Biochemist: The target is an MbcA/ParS/Xre antitoxin family protein from Pseudomonadaceae.

Target sequence: MGSADGYLSAAMSLQASEVFCRLVETLDALLELYEGDLEGALRWLTAPNVVLANERPVELLATEAGTRAVQQAIHAIEYGLPV

Starting antibody Fv, with heavy (HC) and light (LC) chains each numbered sequentially: VH: QVQLVQSGAEVKKPGASVKVSCKASGYTFTIKQISWVRQAPGQGLEWMGVIIDEDSTHYAQKLQGRVTMTTDTSTSTAYMELRSLRSDDTAVYYCARFSRMRAGVWGQGTTVTVSS VL: DIQMTQSPSSLSASVGDRVTITCRASEDIDSFLSWYQQKPGKAPKLLIYAADRLETGVPSRFSGSGSGTDFTLTISSLQPEDFATYYCQQGLSGITFGQGTKLEIK

The predicted pose of the binder on its target:
Amino acid sequence: MGSADGYLSAAMSLQASEVFCRLVETLDALLELYEGDLEGALRWLTAPNVVLANERPVELLATEAGTRAVQQAIHAIEYGLPV
Amino acid sequence: QVQLVQSGAEVKKPGASVKVSCKASGYTFTIKQISWVRQAPGQGLEWMGVIIDEDSTHYAQKLQGRVTMTTDTSTSTAYMELRSLRSDDTAVYYCARFSRMRAGVWGQGTTVTVSS
Amino acid sequence: DIQMTQSPSSLSASVGDRVTITCRASEDIDSFLSWYQQKPGKAPKLLIYAADRLETGVPSRFSGSGSGTDFTLTISSLQPEDFATYYCQQGLSGITFGQGTKLEIK
């Protein structure tokens, strides 16, 4: 286990933690939207989604730009705004 | 538990303005996320816009420039003002709490009649 | 804008009948579809949300189904208090109502 391997592992672990946090925040917002209906929230998160150009929202969470698009879509739906 | 009570009926002339109030009551209620929906006589429901909070509003494109929605948190009251009234603005005006893509709480409606 | 088209525009039925009302969206709206009942002189009342979820206090004879563009409201055994106008509403992109379906007593 070289120090270069430890450095890469730490960097990848940080990126995974950031994606996980975005996932948790997004799921929390969806659970509010779905009033605790986890099945509905997970369906929205994992299926191709027309408001996001038929992308799967969970896959968009891999980037900050994708996460902003997902969060904006949830916000628009929550308040009845055009998407 | 939560109730929305609206101001009384109004009769206006073309070119005037009307301001309808919508007072929320019930404990733990915050006056936000209030949408306004109108219904012309014998017609369906038309969404007019939403006020999410004091700083965030979005209006139906058809009404842009003629409508202003505000809230007063100290009195738990939302307001909708429609300016430059026309005869086809004659309708019943409802306030409703739209949350999570639906409206479970509606005001009783305010009839606004615009006639010469 | 997403247009919502209801069918039929009006319907006559008797107490005890099974009634079906349909709503078609001009675009895929997932399951972001609600149904409302409105009686003359009254505000709309929420019946169904998320296409098939029954609002609290709504009798179980009301049910909803569908996803995407085609949705159905069903009343399994019509009661005297069910004569009203019914509206669908999409909540995916803005708020749009269908034109209404008037359910009248036969």
């Amino acid at each position: 286990m070289g120090s270069a391997d430890g450095y890469l592992s730490a960097a990848m672990s940080l990126q995974a933690s950031e994606v996980f946090c975005r996932l948790v925040e997004t799921l929390d917002a969806l659970l509010e939207l779905y009033e605790g209906d986890l099945e509905g929230a997970l369906r929205w998160l994992t299926a191709p989604n027309v408001v996001l150009a038929n992308e799967r929202p969970v896959e968009l969470l891999a980037t900050e730009a994708g996460t902003r698009a997902v969060q904006q879509a949830i916000h628009a739906i929550e308040y009845g705004l055009p998407v | 538990q939560v109730q929305l009570v609206q101001s009384g009926a109004e009769v206006k002339k073309p070119g005037a303005s009307v301001k309808v109030s919508c007072k929320a009551s019930g404990y733990t209620f915050t006056i936000k996320q209030i949408s306004w929906v109108r219904q012309a006589p014998g017609q369906g429901l038309e969404w007019m816009g939403v006020i999410i909070d004091e700083d965030s509003t979005h209006y139906a494109q058809k009404l842009q420039g003629r409508v202003t929605m505000t809230t007063d948190t100290s009195t738990s009251t939302a307001y909708m003002e429609l300016r430059s009234l026309r005869s086809d603005d004659t309708a019943v005006y409802y306030c409703a709490r739209f949350s999570r893509m639906r409206a479970g709480v509606w005001g009783q409606g305010t009839t606004v009649t615009v006639s010469s | 804008d997403i247009q919502m088209t209801q069918s039929p525009s009006s319907l006559s039925a008797s107490v005890g009948d099974r009634v079906t009302i349909t709503c078609r969206a001009s675009e895929d709206i997932d399951s972001f579809l609600s149904w409302y009942q409105q009686k003359p002189g009254k505000a709309p009342k929420l019946l169904i949300y998320a296409a098939d979820r029954l609002e609290t206090g709504v009798p179980s004879r009301f049910s909803g189904s569908g996803s995407g563009t085609d949705f159905t409201l069903t009343i399994s055994s019509l009661q005297p208090e069910d004569f009203a106008t019914y509206y669908c509403q999409q909540g995916l992109s803005g708020i749009t109502f269908g034109q209404g379906t008037k359910l009248e007593i036969k």

Structural biologist: Every structure, and every gain, loss or tie we discuss, is computed rather than measured.

Biochemist: What comes of HC K32D and Q33N, in CDR-H1, with LC L92M in CDR-L3?

Structural biologist: The design scores above the start and becomes the running best. HC position 32 has no stable contact either way, and the shorter HC N33 still rests against target Y79. LC L92 packs against target V51 and I77, whereas methionine only brushes N49, I77 and V83. These contacts don't explain the gain.

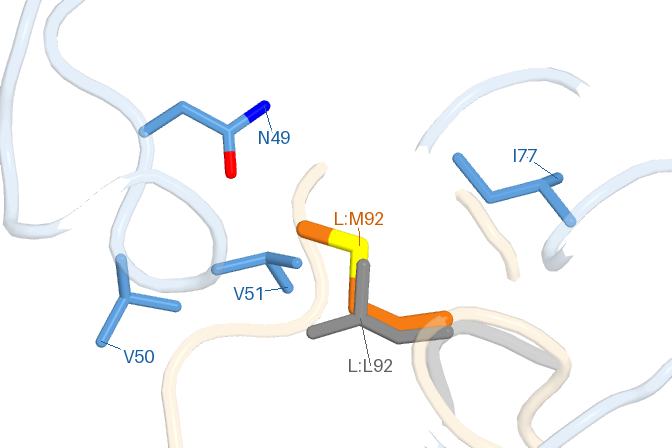
LC L92M near target N49, V51 and I77, with the old side chain gray, the new one orange and target residues blue. The close-ups each come from a single predicted structure, whose polar contacts are dashed; the description keeps to bonds found in a majority of the models.

Biochemist: And HC H58V and M101W with LC G94M?

Structural biologist: That scores far below the running best, with no reliable pose. Beforehand, HC H58 in CDR-H2 lies against target L81, HC M101 in CDR-H3 meets L33 and I77, and LC G94 in CDR-L3 forms a backbone hydrogen bond with L81. Tryptophan or methionine may crowd these sites, but the effects can't be separated.

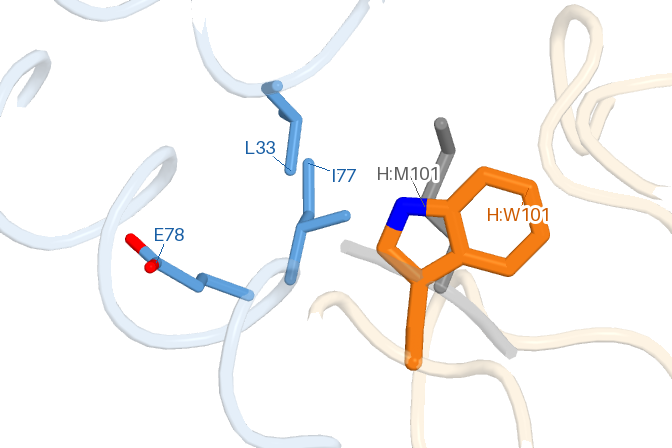
HC M101W beside target L33, I77 and E78.

Biochemist: What about HC R102T in CDR-H3 and LC S31D in CDR-L1?

Structural biologist: The pair scores far below the running best and yields no trustworthy pose. HC R102 makes a salt bridge with target E35, which short, neutral threonine cannot reproduce. LC S31 only grazes target Y34 and R43, so the lost charge is the likelier cause.

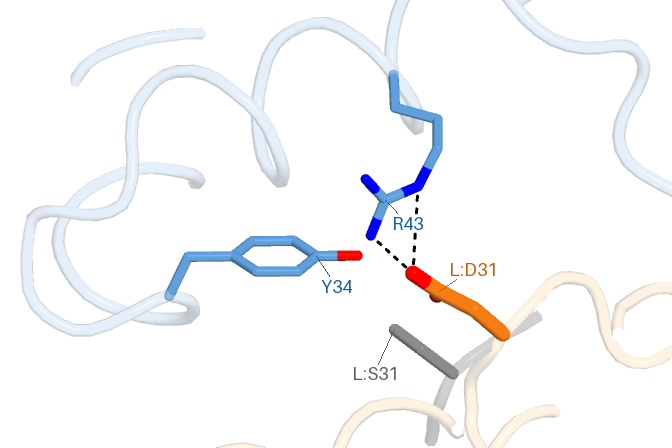
LC S31D with target Y34 and R43.

Biochemist: The next step combines HC S99L in CDR-H3 with LC S93N in CDR-L3.

Structural biologist: It scores above the running best, and both substitutions carry forward. HC S99 hardly reaches target E78, while leucine packs against Y79. LC N93 keeps serine's hydrogen bond to the target V83 backbone and also packs against that residue. Either added contact could help.

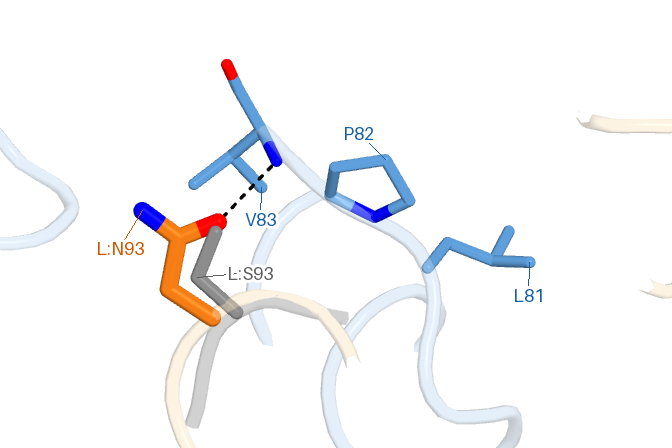
LC S93N alongside target L81, P82 and V83.

Biochemist: How do HC I52Y in CDR-H2 and LC I95N in CDR-L3 fare?

Structural biologist: They score below the running best. HC I52 touches both target Y79 and L81, but tyrosine keeps only L81. LC I95 lies against target G80, a contact that polar asparagine gives up. HC W47 and H58 pick up target P82, apparently too little to replace the isoleucines' packing.

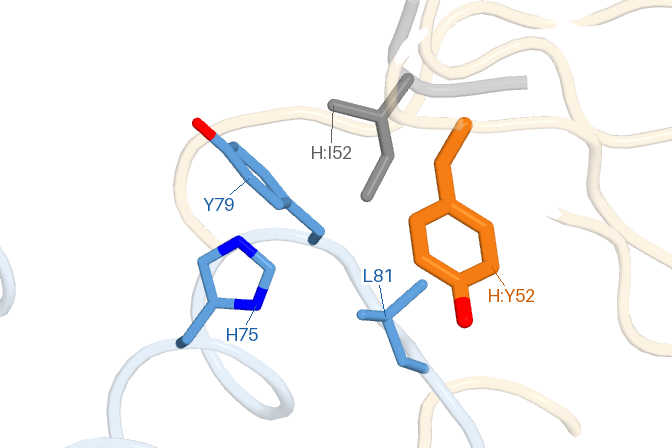
HC I52Y near target H75, Y79 and L81.

Biochemist: Suppose LC S31D returns, this time with its neighbor LC D30W.

Structural biologist: The result is about level with the running best, which stays. LC D30 hydrogen-bonds to target Y34 and forms a salt bridge with R43. Tryptophan instead spreads across R43, W44, A47 and N49, while LC D31 takes over the salt bridge. An acid seems able to serve R43 from either position.

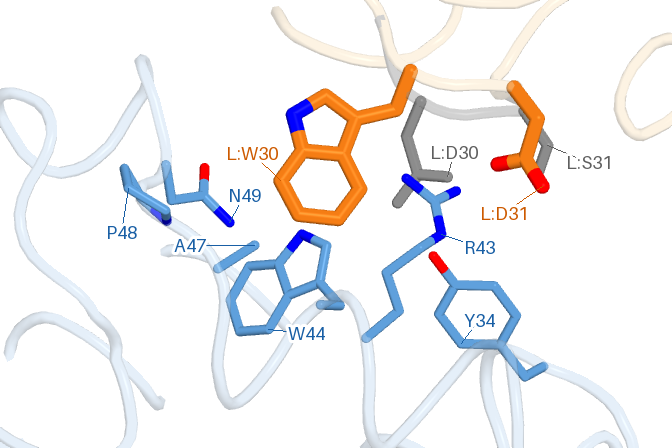
LC D30W and S31D with target Y34, R43, W44, A47 and N49.

Biochemist: What happens with HC R100Q in CDR-H3 and the reversion LC N93S?

Structural biologist: This scores below the running best. Glutamine preserves both of HC R100's hydrogen bonds, to the backbones of target E32 and E78, but removes a positive charge from an acidic neighborhood. LC S93 keeps its bond to target V83 and loses the packing. Either loss might matter.

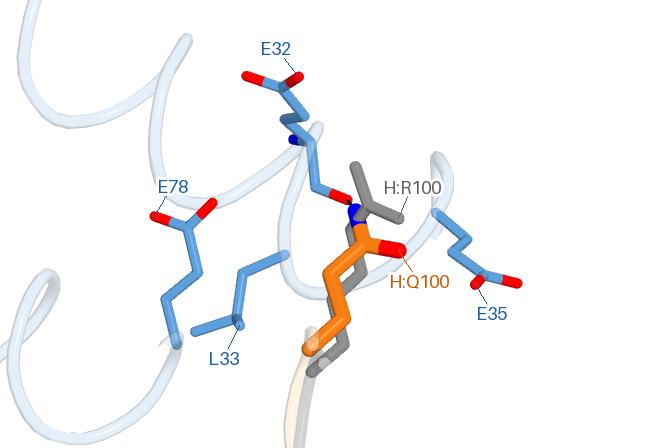
HC R100Q among target E32, L33, E35 and E78.

Biochemist: Now take HC V50M in CDR-H2, HC R102H and LC G94Q.

Structural biologist: Together they score far below the running best, without a dependable pose. HC V50 only skims target L81. Histidine is shorter than HC R102 and mostly neutral, so probably a poor partner for target E35. Glutamine also adds bulk where LC G94 bonds to the L81 backbone.

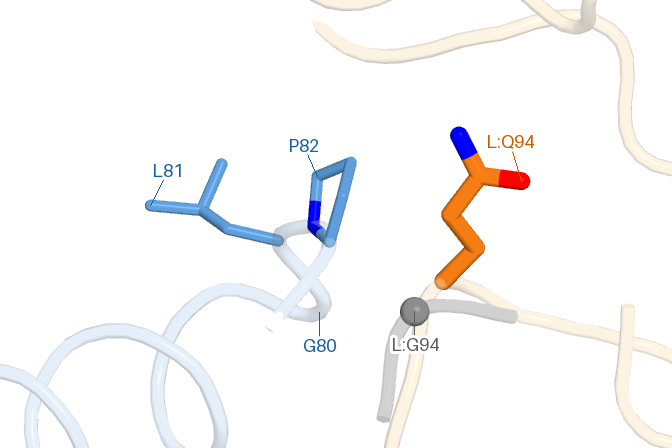
LC G94Q next to target G80, L81 and P82.

Biochemist: And HC H58K with LC F32Y in CDR-L1?

Structural biologist: They score far below the running best, and the pose is too uncertain to read. LC F32 nestles against target Y34, W44 and I77, where an added hydroxyl may lack room or a partner. Lysine puts a charge where HC H58 meets the nonpolar target L81. Either could be responsible.

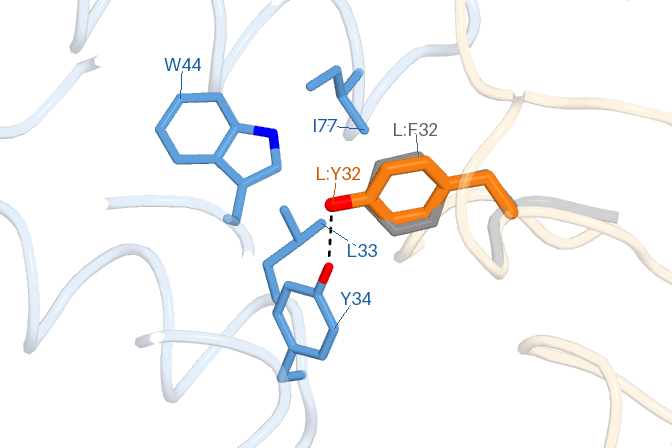
LC F32Y with target L33, Y34, W44 and I77.

Biochemist: What do HC L99P, HC R100Y and LC N93H do?

Structural biologist: They score far below the running best. Proline trades HC L99's packing on target Y79 for a faint touch of E78. HC Y100 rests against E78 but loses both of arginine's hydrogen bonds, and HC M101 leaves target I77. LC H93 contacts target V51 and V83 without the hydrogen bond. Packing seems a poor substitute for these bonds.

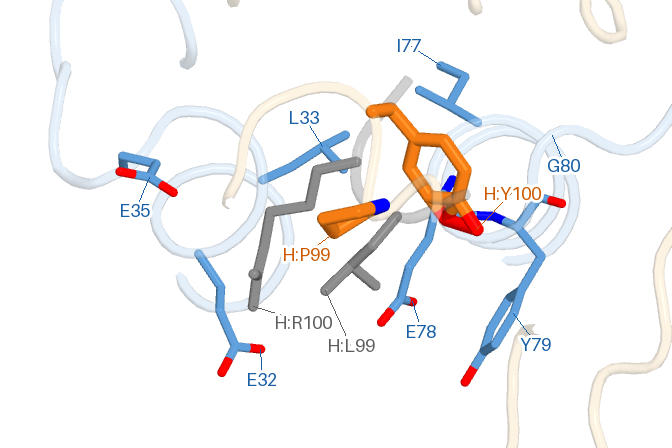
HC R100Y and L99P near target E32, E35, E78 and Y79.

Biochemist: How about LC M92I and G94P, both in CDR-L3?

Structural biologist: That scores far below the running best, with no convincing pose. LC M92 has only glancing contact with target W44, N49 and I77. Proline restricts the backbone and lacks an amide hydrogen, so it could disrupt LC G94's pairing with target L81. Methionine and glutamine also accompany large drops here, suggesting a need for glycine, though none is tested alone.

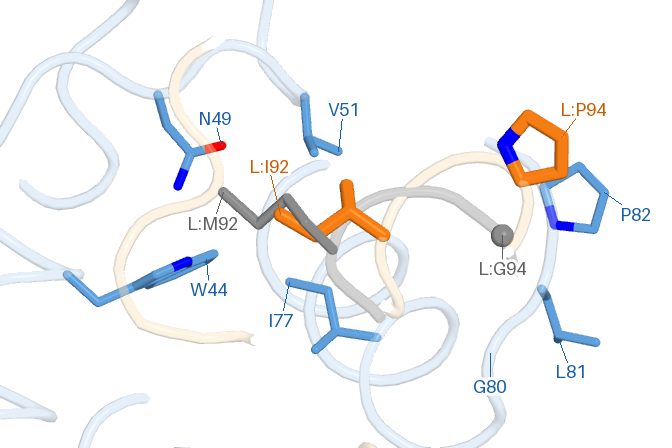
LC M92I and G94P with target W44, N49, I77 and L81.

Biochemist: Where does HC R100S land, with LC D28T in CDR-L1?

Structural biologist: It scores below the running best. LC position 28 has no lasting contact in either form. HC S100 retains the backbone bond with target E78 but loses the bond to E32. Glutamine keeps both and still accompanies a drop, so arginine's charge may count as well as its reach.

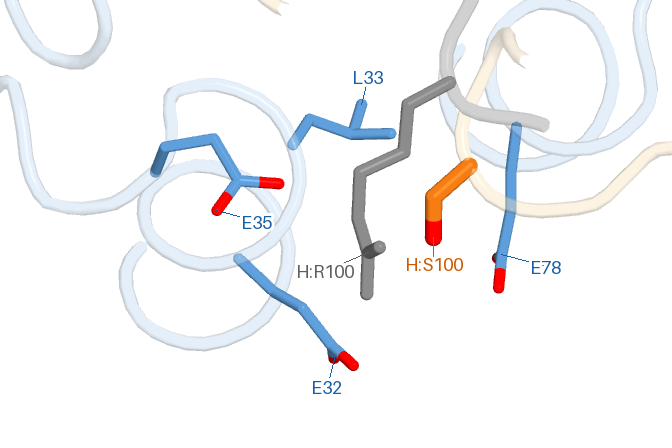
HC R100S beside target E32, L33, E35 and E78.

Biochemist: Then consider HC I34L in CDR-H1 with HC M101T.

Structural biologist: This scores above the running best and replaces it. HC position 34 makes no steady contact before or after, and threonine merely grazes target L33 and I77, where methionine packs. Elsewhere, HC N33 gains a hydrogen bond to the target E78 backbone, HC H58 reaches P82, and HC R100 packs against E32. The backbone bonds from HC R100 to E78 and LC G94 to L81 disappear, as does LC N93's packing on V83. The gain may reflect this resettling, but neither substitution can take the credit alone.

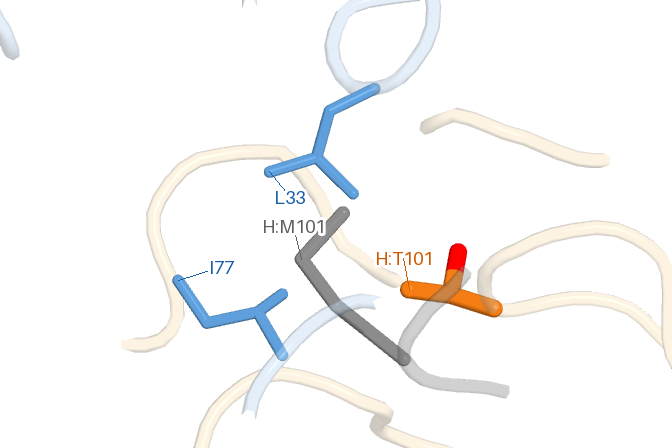
HC M101T with target L33 and I77.

Biochemist: What about HC R100F, HC R102S and LC F32Y together?

Structural biologist: They score far below the running best, and no credible pose emerges. In the running best, HC R100 forms salt bridges with target E32 and E35, and HC R102 with E35. Neither replacement can supply those. Tyrosine also alters the LC F32 ring that sits against target L33, Y34 and I77.

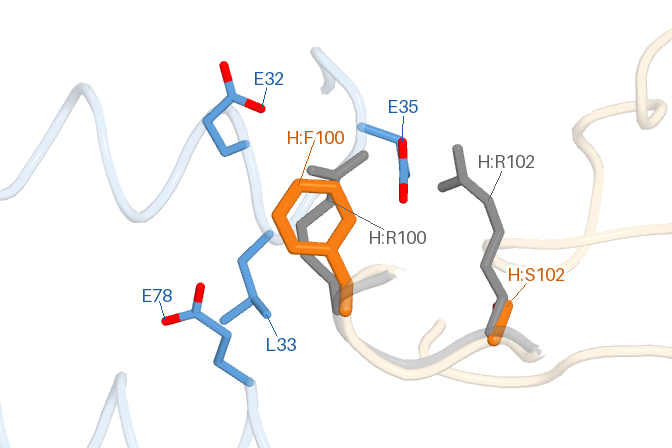
HC R100F and R102S laid onto the earlier design's pose, near target E32, L33, E35 and E78.

Biochemist: And HC A103L in CDR-H3 with LC I95V?

Structural biologist: It roughly ties with the running best, which is kept. HC position 103 has no regular contact either way, and the smaller LC V95 scarcely reaches target G80. HC W47 gains packing on target P82, and HC F98 on E78 and Y79. However, HC N33 and R100 lose their hydrogen bonds to E78 and E32, and HC H58 leaves P82. The changes may cancel.

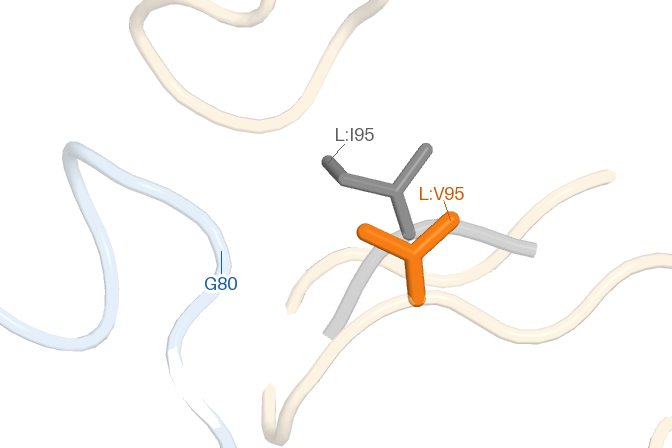
LC I95V beside target G80.

Biochemist: Which design is best overall?

Structural biologist: The one carrying HC K32D, Q33N, I34L, S99L and M101T with LC L92M and S93N. It scores far above the start, and its predicted interface is moderately confident.

Final sequence: VH: QVQLVQSGAEVKKPGASVKVSCKASGYTFTIDNLSWVRQAPGQGLEWMGVIIDEDSTHYAQKLQGRVTMTTDTSTSTAYMELRSLRSDDTAVYYCARFLRTRAGVWGQGTTVTVSS VL: DIQMTQSPSSLSASVGDRVTITCRASEDIDSFLSWYQQKPGKAPKLLIYAADRLETGVPSRFSGSGSGTDFTLTISSLQPEDFATYYCQQGMNGITFGQGTKLEIK

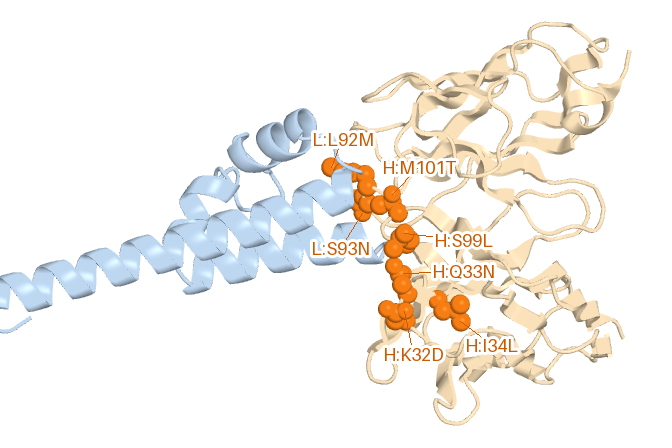
The whole final complex, with the target pale blue, the binder pale orange and side chains that differ from the start as orange spheres.

Biochemist: So what does this target want from a binder?

Structural biologist: The predictions favor arginines at HC 100 and 102, facing the acidic E32 and E35 where a target helix gives way to a loop. LC Y49, A50 and R53 also surround E35. Nearby, they favor phenylalanine at LC 32 against target L33, Y34 and I77, and an acid at LC 30, or perhaps 31, for R43.

Along the target's tail, they favor packing from HC I52 and H58 on the Y79 to P82 stretch, and a branched, nonpolar residue at LC 95 against G80. Asparagines at HC 33 and LC 93 supply hydrogen bonds to the E78 and V83 backbones, while HC 101 can be small.

They disfavor removing either arginine, replacing LC G94 or HC H58, putting tyrosine at LC 32 or HC 52, and making LC 95 polar. Each warning comes from combined substitutions, so it remains an inference.